User: The target is bacterial acyl-[acyl-carrier-protein]--UDP-N-acetylglucosamine O-acyltransferase.

Target sequence: MQLTSFTDYGLRSLIYLASKPERICSVKEISEYHNISLNHLIKVIHRLAQLGYINSSKGKGGGIKLAFNPSSMKLGDIIEKLEPNMDIVECFNKNTNSCRITNSCQFKHFIKEASEAFIKTLNNYTLEDAMITKTIQIKDKL

Starting antibody Fv: VH: QVQLVQSGAEVKKPGASVKVSCKASGYTFSLRRMHWVRQAPGQGLEWMGYIFPLNGKIKYNEKFRGKATMTSDTSASTAYMELSSLRSDDTAVYYCARKADGSIFFGYWGQGTTVTVSS VL: DIVMTQSPSTLSASVGDRVTITCKASQDIYKYLAWYQQKPGKAPKLLISDASTLQSGVPSRFSGSGSGTEFTLTISSLQPDDFATYFCQQAFGYPPTFGQGTKLEIK

The predicted pose of the binder on its target:
């Protein structure tokens, strides 16, 4: 089981923003630090702004910054909102489900419980807990 | 079941130090911040700071910087807070606390350690 | 620091009464507020998180409301076990800060 690259890049961007001393940077800066294509990252940043996790500002000294303190941003909530869906199995998506046993399947209830526990466990932690802990990050772009 | 068990009451003279312990059980100690909160007699609650045992990061309330020293011992699942240069206005109950599951608020508290500073 | 101001400081009430305690923040703290109950000689007990979310095991007669700068804790029908001191606490910013407390006494 693997989170989408979209969610992964979203988390990396939020962790990067939280870990900077000024907590403001450009999209290009994140792109270069994580070696993520700028075009892909722009889409991720746009989604983060739609969700209200970041704000952008124009002009001199402009960029993107967190909308909330990292200590109030729960990781499970972030992942759940960034993942296009939490459909671990086909039958969680009614529009695309081709599973022949959906109406009588007990297995989907067990998987749903596990999926909810995954998010619940991650909500024990915040973006503050995931922050890179050093000021020695000046030269560790890659 | 999460439990936080603190060391017993202490009576100290001005100028002494005291080290309060908080032994945790029922969860992975290193993965959760341990917070300290004080309550002076007849007063409200004051957050003193936290230690994050995973990486040793400490954040102090500025009011207690230089007064309190927070440490932890992951092998003993125990957090410590030492108060130095005790004064009579350090007389209080000191709590360790951890955030509740899925919350940014304190759901688990030690029973409190009363520190009395008198001449 | 964000200042949390509770009112009233002391409240006298009888079993069965509906009581309301108010907490005001010195700035917008959105929903990042909790309510605690504390009995003499005991640690605080978390009742309400995120302004209105009732904690597991807390009786449904407790409720919280508000956002921004003004918040309320309501006990719809007071029980003997509810006589205690109540604190609000913000977690919007460091340091997290508590209100000065409201002592709820039996009339």
């Amino acid at each position: 089981m693997q989170l989408t690259s979209f969610t992964d890049y979203g988390l990396r961007s939020l962790i990067y923003l939280a870990s900077k001393p000024e907590r403001i940077c450009s999209v290009k800066e994140i792109s270069e630090y994580h070696n993520i294509s700028l075009n892909h990252l722009i889409k991720v940043i746009h989604r983060l702004a739609q969700l209200g996790y970041i704000n952008s500002s124009k002009g001199k000294g402009g960029g993107i910054k967190l909308a909330f303190n990292p200590s109030s941003m729960k990781l499970g909530d972030i992942i759940e909102k960034l993942e296009p869906n939490m459909d671990i199995v086909e039958c969680f998506n009614k529009n695309t489900n081709s599973c022949r046993i959906t109406n009588s399947c007990q297995f989907k209830h067990f998987i749903k419980e596990a999926s909810e526990a995954f998010i619940k466990t991650l909500n024990n932690y915040t973006l503050e807990d995931a922050m890179i802990t050093k000021t020695i990050q000046i030269k560790d772009k890659l | 079941q999460v439990q936080l068990v603190q060391s017993g009451a202490e009576v100290k003279k001005p100028g002494a130090s005291v080290k309060v312990s908080c032994k945790a059980s029922g969860y992975t100690f290193s993965l959760r911040r341990m917070h300290w909160v004080r309550q002076a007699p007849g007063q409200g609650l004051e957050w003193m700071g936290y230690i994050f045992p995973l990486n040793g990061k400490i954040k102090y309330n500025e009011k207690f910087r230089g007064k309190a020293t927070m440490t932890s011992d992951t092998s003993a699942s125990t957090a410590y807070m030492e108060l130095s240069s005790l004064r009579s206005d350090d007389t209080a109950v000191y709590y360790c606390a951890r955030k509740a599951d899925g919350s940014i608020f304190f759901g688990y508290w030690g029973q409190g350690t009363t520190v009395t500073v008198s001449s | 620091d964000i200042v949390m101001t509770q009112s009233p400081s002391t409240l006298s009430a009888s079993v069965g009464d509906r009581v309301t305690i108010t907490c005001k923040a010195s700035q917008d703290i959105y929903k990042y507020l909790a309510w605690y109950q504390q009995k003499p000689g005991k640690a605080p007990k978390l009742l309400i998180s995120d302004a209105s979310t009732l904690q597991s095991g807390v009786p449904s007669r407790f409720s919280g409301s508000g956002s921004g700068t003004e918040f309320t804790l309501t006990i719809s029908s007071l029980q003997p076990d509810d006589f205690a001191t109540y604190f609000c606490q913000q977690a919007f910013g460091y340091p997290p800060t508590f209100g000065q407390g409201t002592k709820l006494e039996i009339k």

Expert: The structures and binding outcomes discussed here are all computed predictions, not measurements.

User: Numbering each chain sequentially, what happens with heavy-chain Phe52 to Met?

Expert: Predicted binding is essentially unchanged. This CDR-H2 phenylalanine only grazes target Asp129, and methionine makes no consistent contact, so there seems to be little at stake in exchanging one nonpolar side chain for the other. The starting design remains the incumbent.

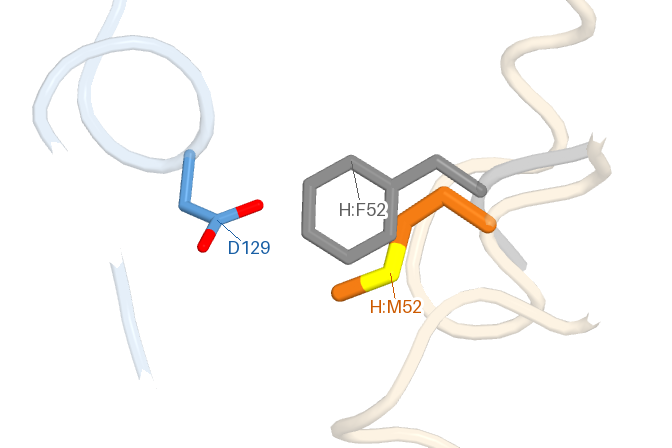
Heavy-chain Phe52 to Met beside target Asp129, with the old side chain gray, the new one orange and target residues blue. Throughout, dashed lines are the polar contacts of just the one model drawn; the discussion ignores those that don't recur across predictions.

User: What about heavy-chain Arg32 to Thr?

Expert: Predicted binding is reduced. From CDR-H1, the arginine hydrogen-bonds to the backbone of target Asn124 and lies against both that residue and Tyr125. Threonine may be too short to do the same, although this design has no reliable modelled placement to confirm it. Arginine stays.

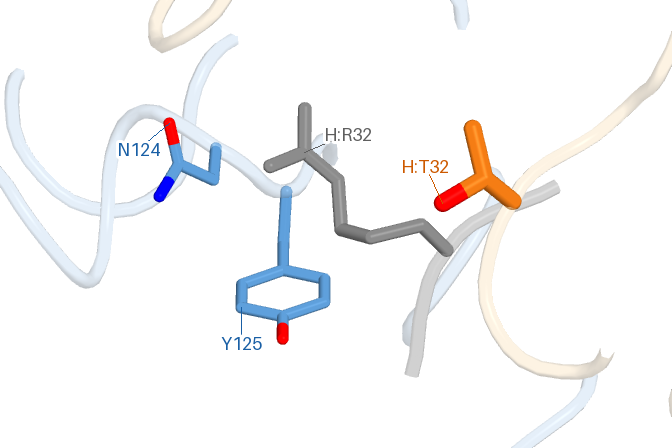
Heavy-chain Arg32 to Thr, with target Asn124 and Tyr125.

User: And heavy-chain Gly102 to Leu?

Expert: The calculation strongly disfavors it, and glycine is kept. The backbone of this CDR-H3 glycine hydrogen-bonds to target Lys74 and Asn124. The leucine design cannot be positioned with confidence, but a bulky side chain plausibly blocks that close approach or changes the shape of the loop.

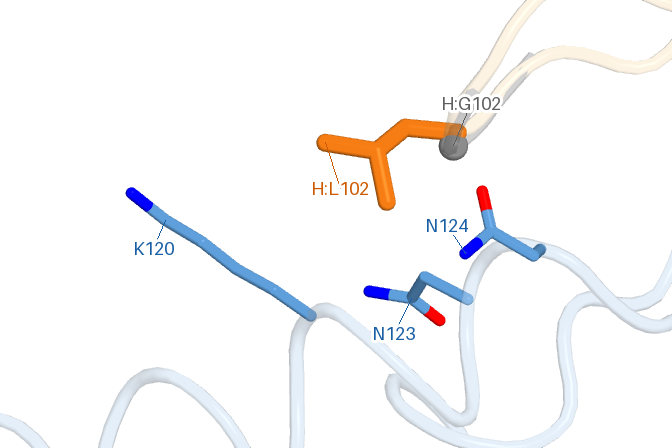
Heavy-chain Gly102 to Leu, with target Lys120, Asn123 and Asn124.

User: How does light-chain Gly93 to Ser fare?

Expert: It leaves predicted binding about the same. Either residue at this CDR-L3 position just brushes target Asn69, suggesting room for a small side chain but no useful role for its hydroxyl. The incumbent stands.

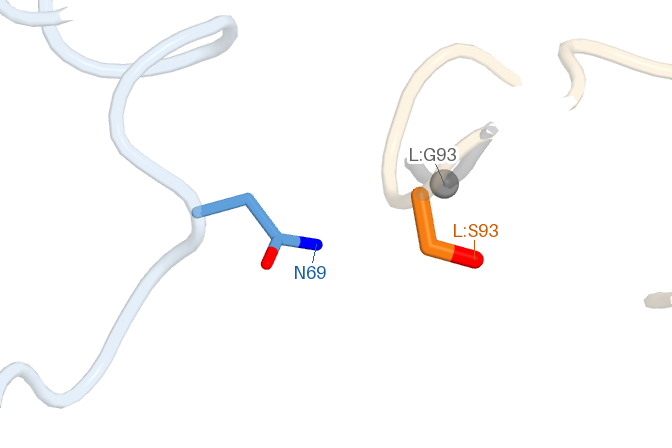
Light-chain Gly93 to Ser, near target Asn69.

User: What if heavy-chain Arg32 to Tyr comes with heavy-chain Asp101 to Ser?

Expert: Predicted binding is greatly reduced, and neither replacement is kept. The pair removes the arginine that engages target Asn124 and Tyr125, along with a CDR-H3 aspartate that hardly reaches Asn124. The new contacts are too uncertain to describe. Given the threonine design, losing the arginine probably contributes, but the two effects cannot be separated.

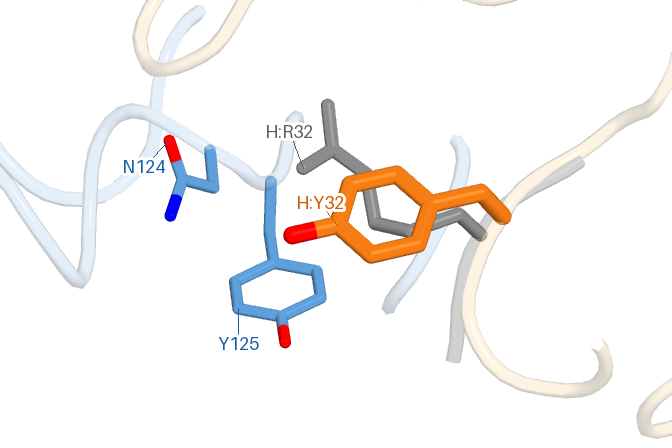
Heavy-chain Arg32 to Tyr, with target Asn124 and Tyr125.

User: What does heavy-chain Phe52 to Tyr do?

Expert: Predicted binding is improved, making this design the incumbent. Tyrosine rests against target Asp129, which phenylalanine only skimmed and methionine did not consistently reach. A ring with a polar tip may suit this acidic neighbor better than a purely nonpolar group, though no hydrogen bond appears between them. The gain comes despite the loss of a backbone hydrogen bond from light-chain Phe92 to target Asn69.

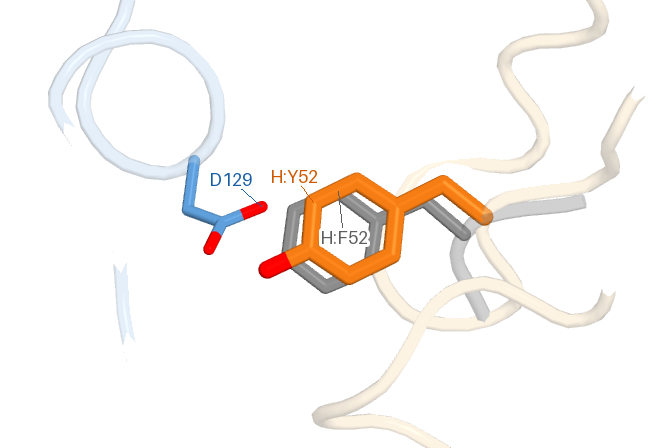
Heavy-chain Phe52 to Tyr, beside target Asp129.

User: How about light-chain Tyr94 to Thr?

Expert: That is disfavored by the calculation. The CDR-L3 tyrosine sits against target Ser71 and Glu128 and hydrogen-bonds to the glutamate. Threonine trades all this for a hydrogen bond to target Asn69. It still has a hydroxyl but apparently lacks the ring's reach and surface, so tyrosine stays.

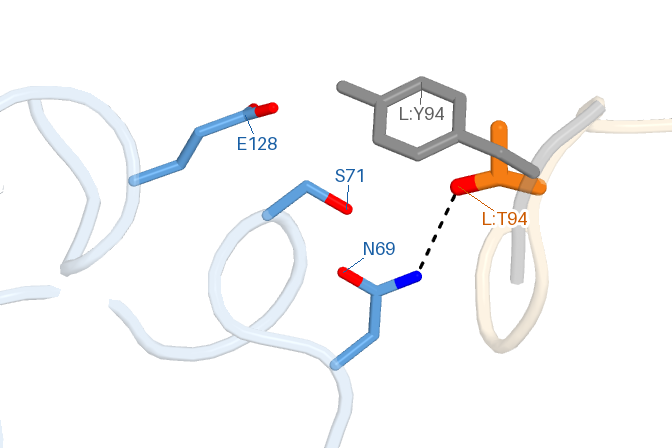
Light-chain Tyr94 to Thr, with target Asn69, Ser71 and Glu128.

User: And light-chain Tyr94 to Glu?

Expert: Predicted binding is reduced, so the incumbent holds. Glutamate leans on target Asn69, and light-chain Phe92 regains its backbone hydrogen bond there, but the tyrosine's contacts are gone and a negative charge now lies near target Glu128. Repulsion may add to the cost. Since neutral threonine is also disfavored, losing the tyrosine is the likely common cause.

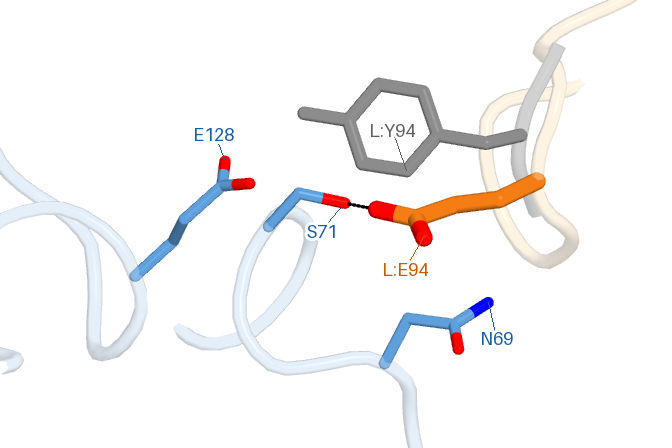
Light-chain Tyr94 to Glu, with target Asn69, Ser71 and Glu128.

User: What comes of heavy-chain Arg33 to Gln together with light-chain Gln55 to Glu?

Expert: The calculation favors the pair, and both enter the incumbent. In CDR-H1, the arginine forms salt bridges with target Glu128 and Asp129, also lying against Glu128 and hydrogen-bonding to its backbone. Glutamine hydrogen-bonds to both acids instead, while heavy-chain Lys57 gains a salt bridge to Glu128. Light-chain position 55, in CDR-L2, has no persistent target contact before or after.

The smaller glutamine may let the lysine share this acidic patch, but neither replacement is tested alone, so the credit belongs to the pair.

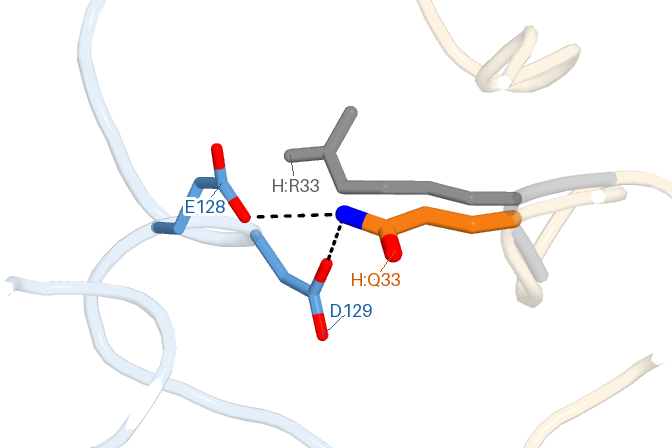
Heavy-chain Arg33 to Gln, with target Glu128 and Asp129.

User: What about heavy-chain Lys57 to Asn with light-chain Tyr32 to Glu?

Expert: Together they reduce predicted binding and are dropped. In CDR-H2, asparagine gives up the salt bridge to target Glu128 and settles against target Thr133. In CDR-L1, the tyrosine lies against target Phe68 and Ser72, whereas glutamate only skims Ser72. The lost charge pairing, the lost aromatic packing or both could be responsible.

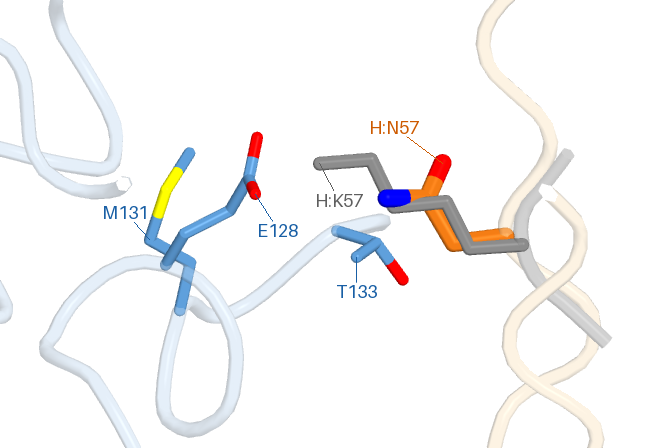
Heavy-chain Lys57 to Asn, with target Glu128, Met131 and Thr133.

User: How does heavy-chain Arg32 to Glu turn out?

Expert: Predicted binding is sharply reduced, and arginine is retained. No dependable placement emerges for this design. Glutamate is shorter, oppositely charged and normally unable to donate a side-chain hydrogen bond, so it probably cannot reproduce the arginine's contacts with target Asn124 and Tyr125.

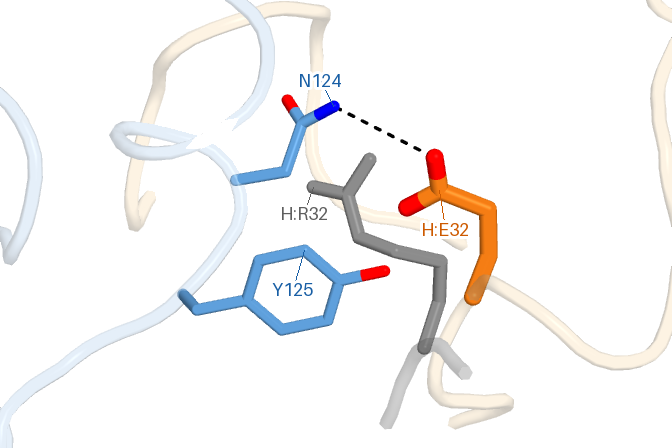
Heavy-chain Arg32 to Glu, with target Asn124 and Tyr125.

User: And heavy-chain Lys57 to Arg?

Expert: This replacement improves predicted binding and joins the incumbent. The lysine's salt bridge to target Glu128 gives way to packing against that residue and a hydrogen bond to its backbone. Both side chains are positive, so the advantage probably lies in the shape and hydrogen-bond donors of arginine's broad, flat guanidinium group.

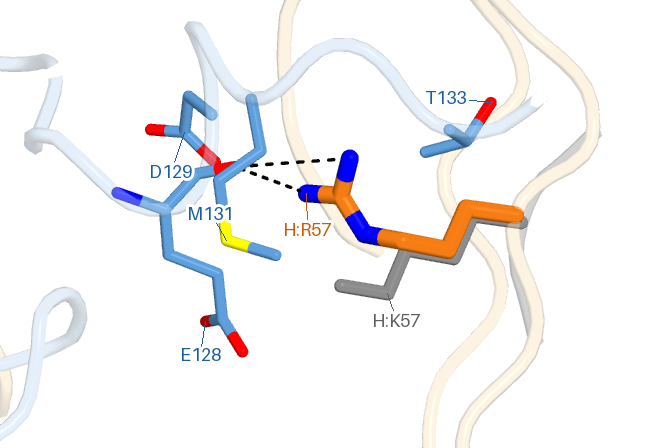
Heavy-chain Lys57 to Arg, with target Glu128, Asp129, Met131 and Thr133.

User: What happens with light-chain Phe92 to Ala?

Expert: The calculation has no clear preference, so the incumbent stays. This CDR-L3 ring makes only glancing contact with target Phe68 and Asn69. With alanine, the backbone hydrogen-bonds to Asn69, the backbone of light-chain Ala91 hydrogen-bonds to target Ser72, and heavy-chain Ile104 meets target Lys74. However, heavy-chain Arg57 no longer rests against target Glu128, and the gains and losses may cancel.

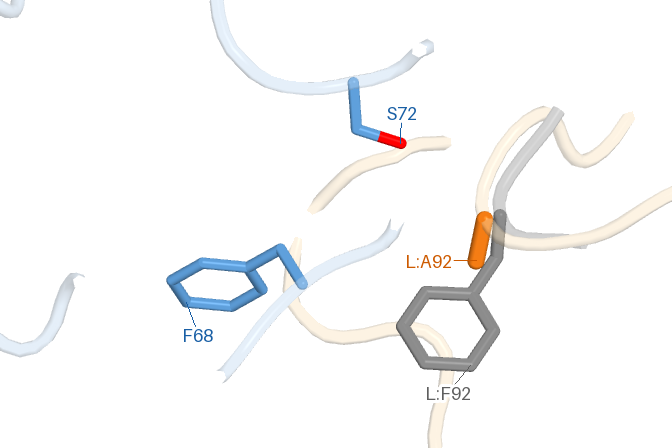
Light-chain Phe92 to Ala, with target Phe68 and Ser72.

User: What about heavy-chain Met34 to Ile plus light-chain Tyr32 to Phe?

Expert: Predicted binding is effectively unchanged, and the pair is not carried forward. Neither side chain at the CDR-H1 position keeps in contact with the target. The light-chain phenylalanine preserves the tyrosine's packing against target Phe68 and Ser72, suggesting that the ring matters more there than the hydroxyl.

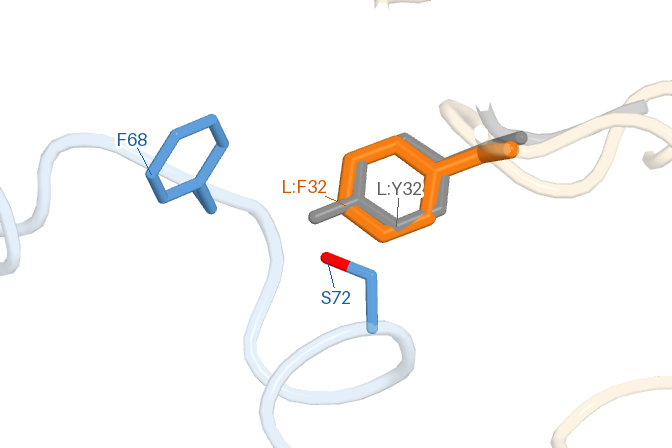
Light-chain Tyr32 to Phe, with target Phe68 and Ser72.

User: Which design is best overall?

Expert: It is the one carrying heavy-chain Arg33 to Gln, Phe52 to Tyr and Lys57 to Arg, plus light-chain Gln55 to Glu. Its predicted binding is greatly improved over the start, with moderate confidence in the modelled interface.

Final sequence: VH: QVQLVQSGAEVKKPGASVKVSCKASGYTFSLRQMHWVRQAPGQGLEWMGYIYPLNGRIKYNEKFRGKATMTSDTSASTAYMELSSLRSDDTAVYYCARKADGSIFFGYWGQGTTVTVSS VL: DIVMTQSPSTLSASVGDRVTITCKASQDIYKYLAWYQQKPGKAPKLLISDASTLESGVPSRFSGSGSGTEFTLTISSLQPDDFATYFCQQAFGYPPTFGQGTKLEIK

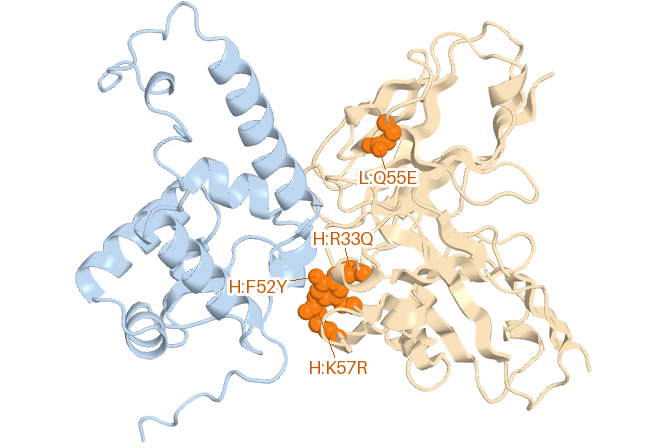
The whole final complex, with the target pale blue, the binder pale orange and side chains that differ from the start as orange spheres.

User: What does this target want from a binder?

Expert: Around target Glu128 and Asp129, the predictions favor hydrogen bonding combined with packing. Heavy-chain Gln33 bonds to both acids, and heavy-chain Tyr52 lies against Asp129. Heavy-chain Tyr50 and Arg57 and light-chain Tyr94 each make both kinds of contact with Glu128. Salt bridges do not appear essential, despite the patch's charge.

At target Asn124 and Tyr125, they favor a long hydrogen-bond donor, heavy-chain Arg32, and the unobstructed backbone of heavy-chain Gly102, which bonds to target Asn124 and Lys74. Against target Phe68 and Ser72, an aromatic ring seems suitable at light-chain position 32. Heavy-chain Leu31 and Ile104 and light-chain Tyr30 add packing, though they, like heavy-chain Tyr50, are never varied.

The predictions argue against replacing heavy-chain Arg32, adding bulk at heavy-chain Gly102, or putting a short or acidic residue in place of light-chain Tyr94. They also disfavor jointly removing the positive charge at heavy-chain position 57 and the ring at light-chain position 32.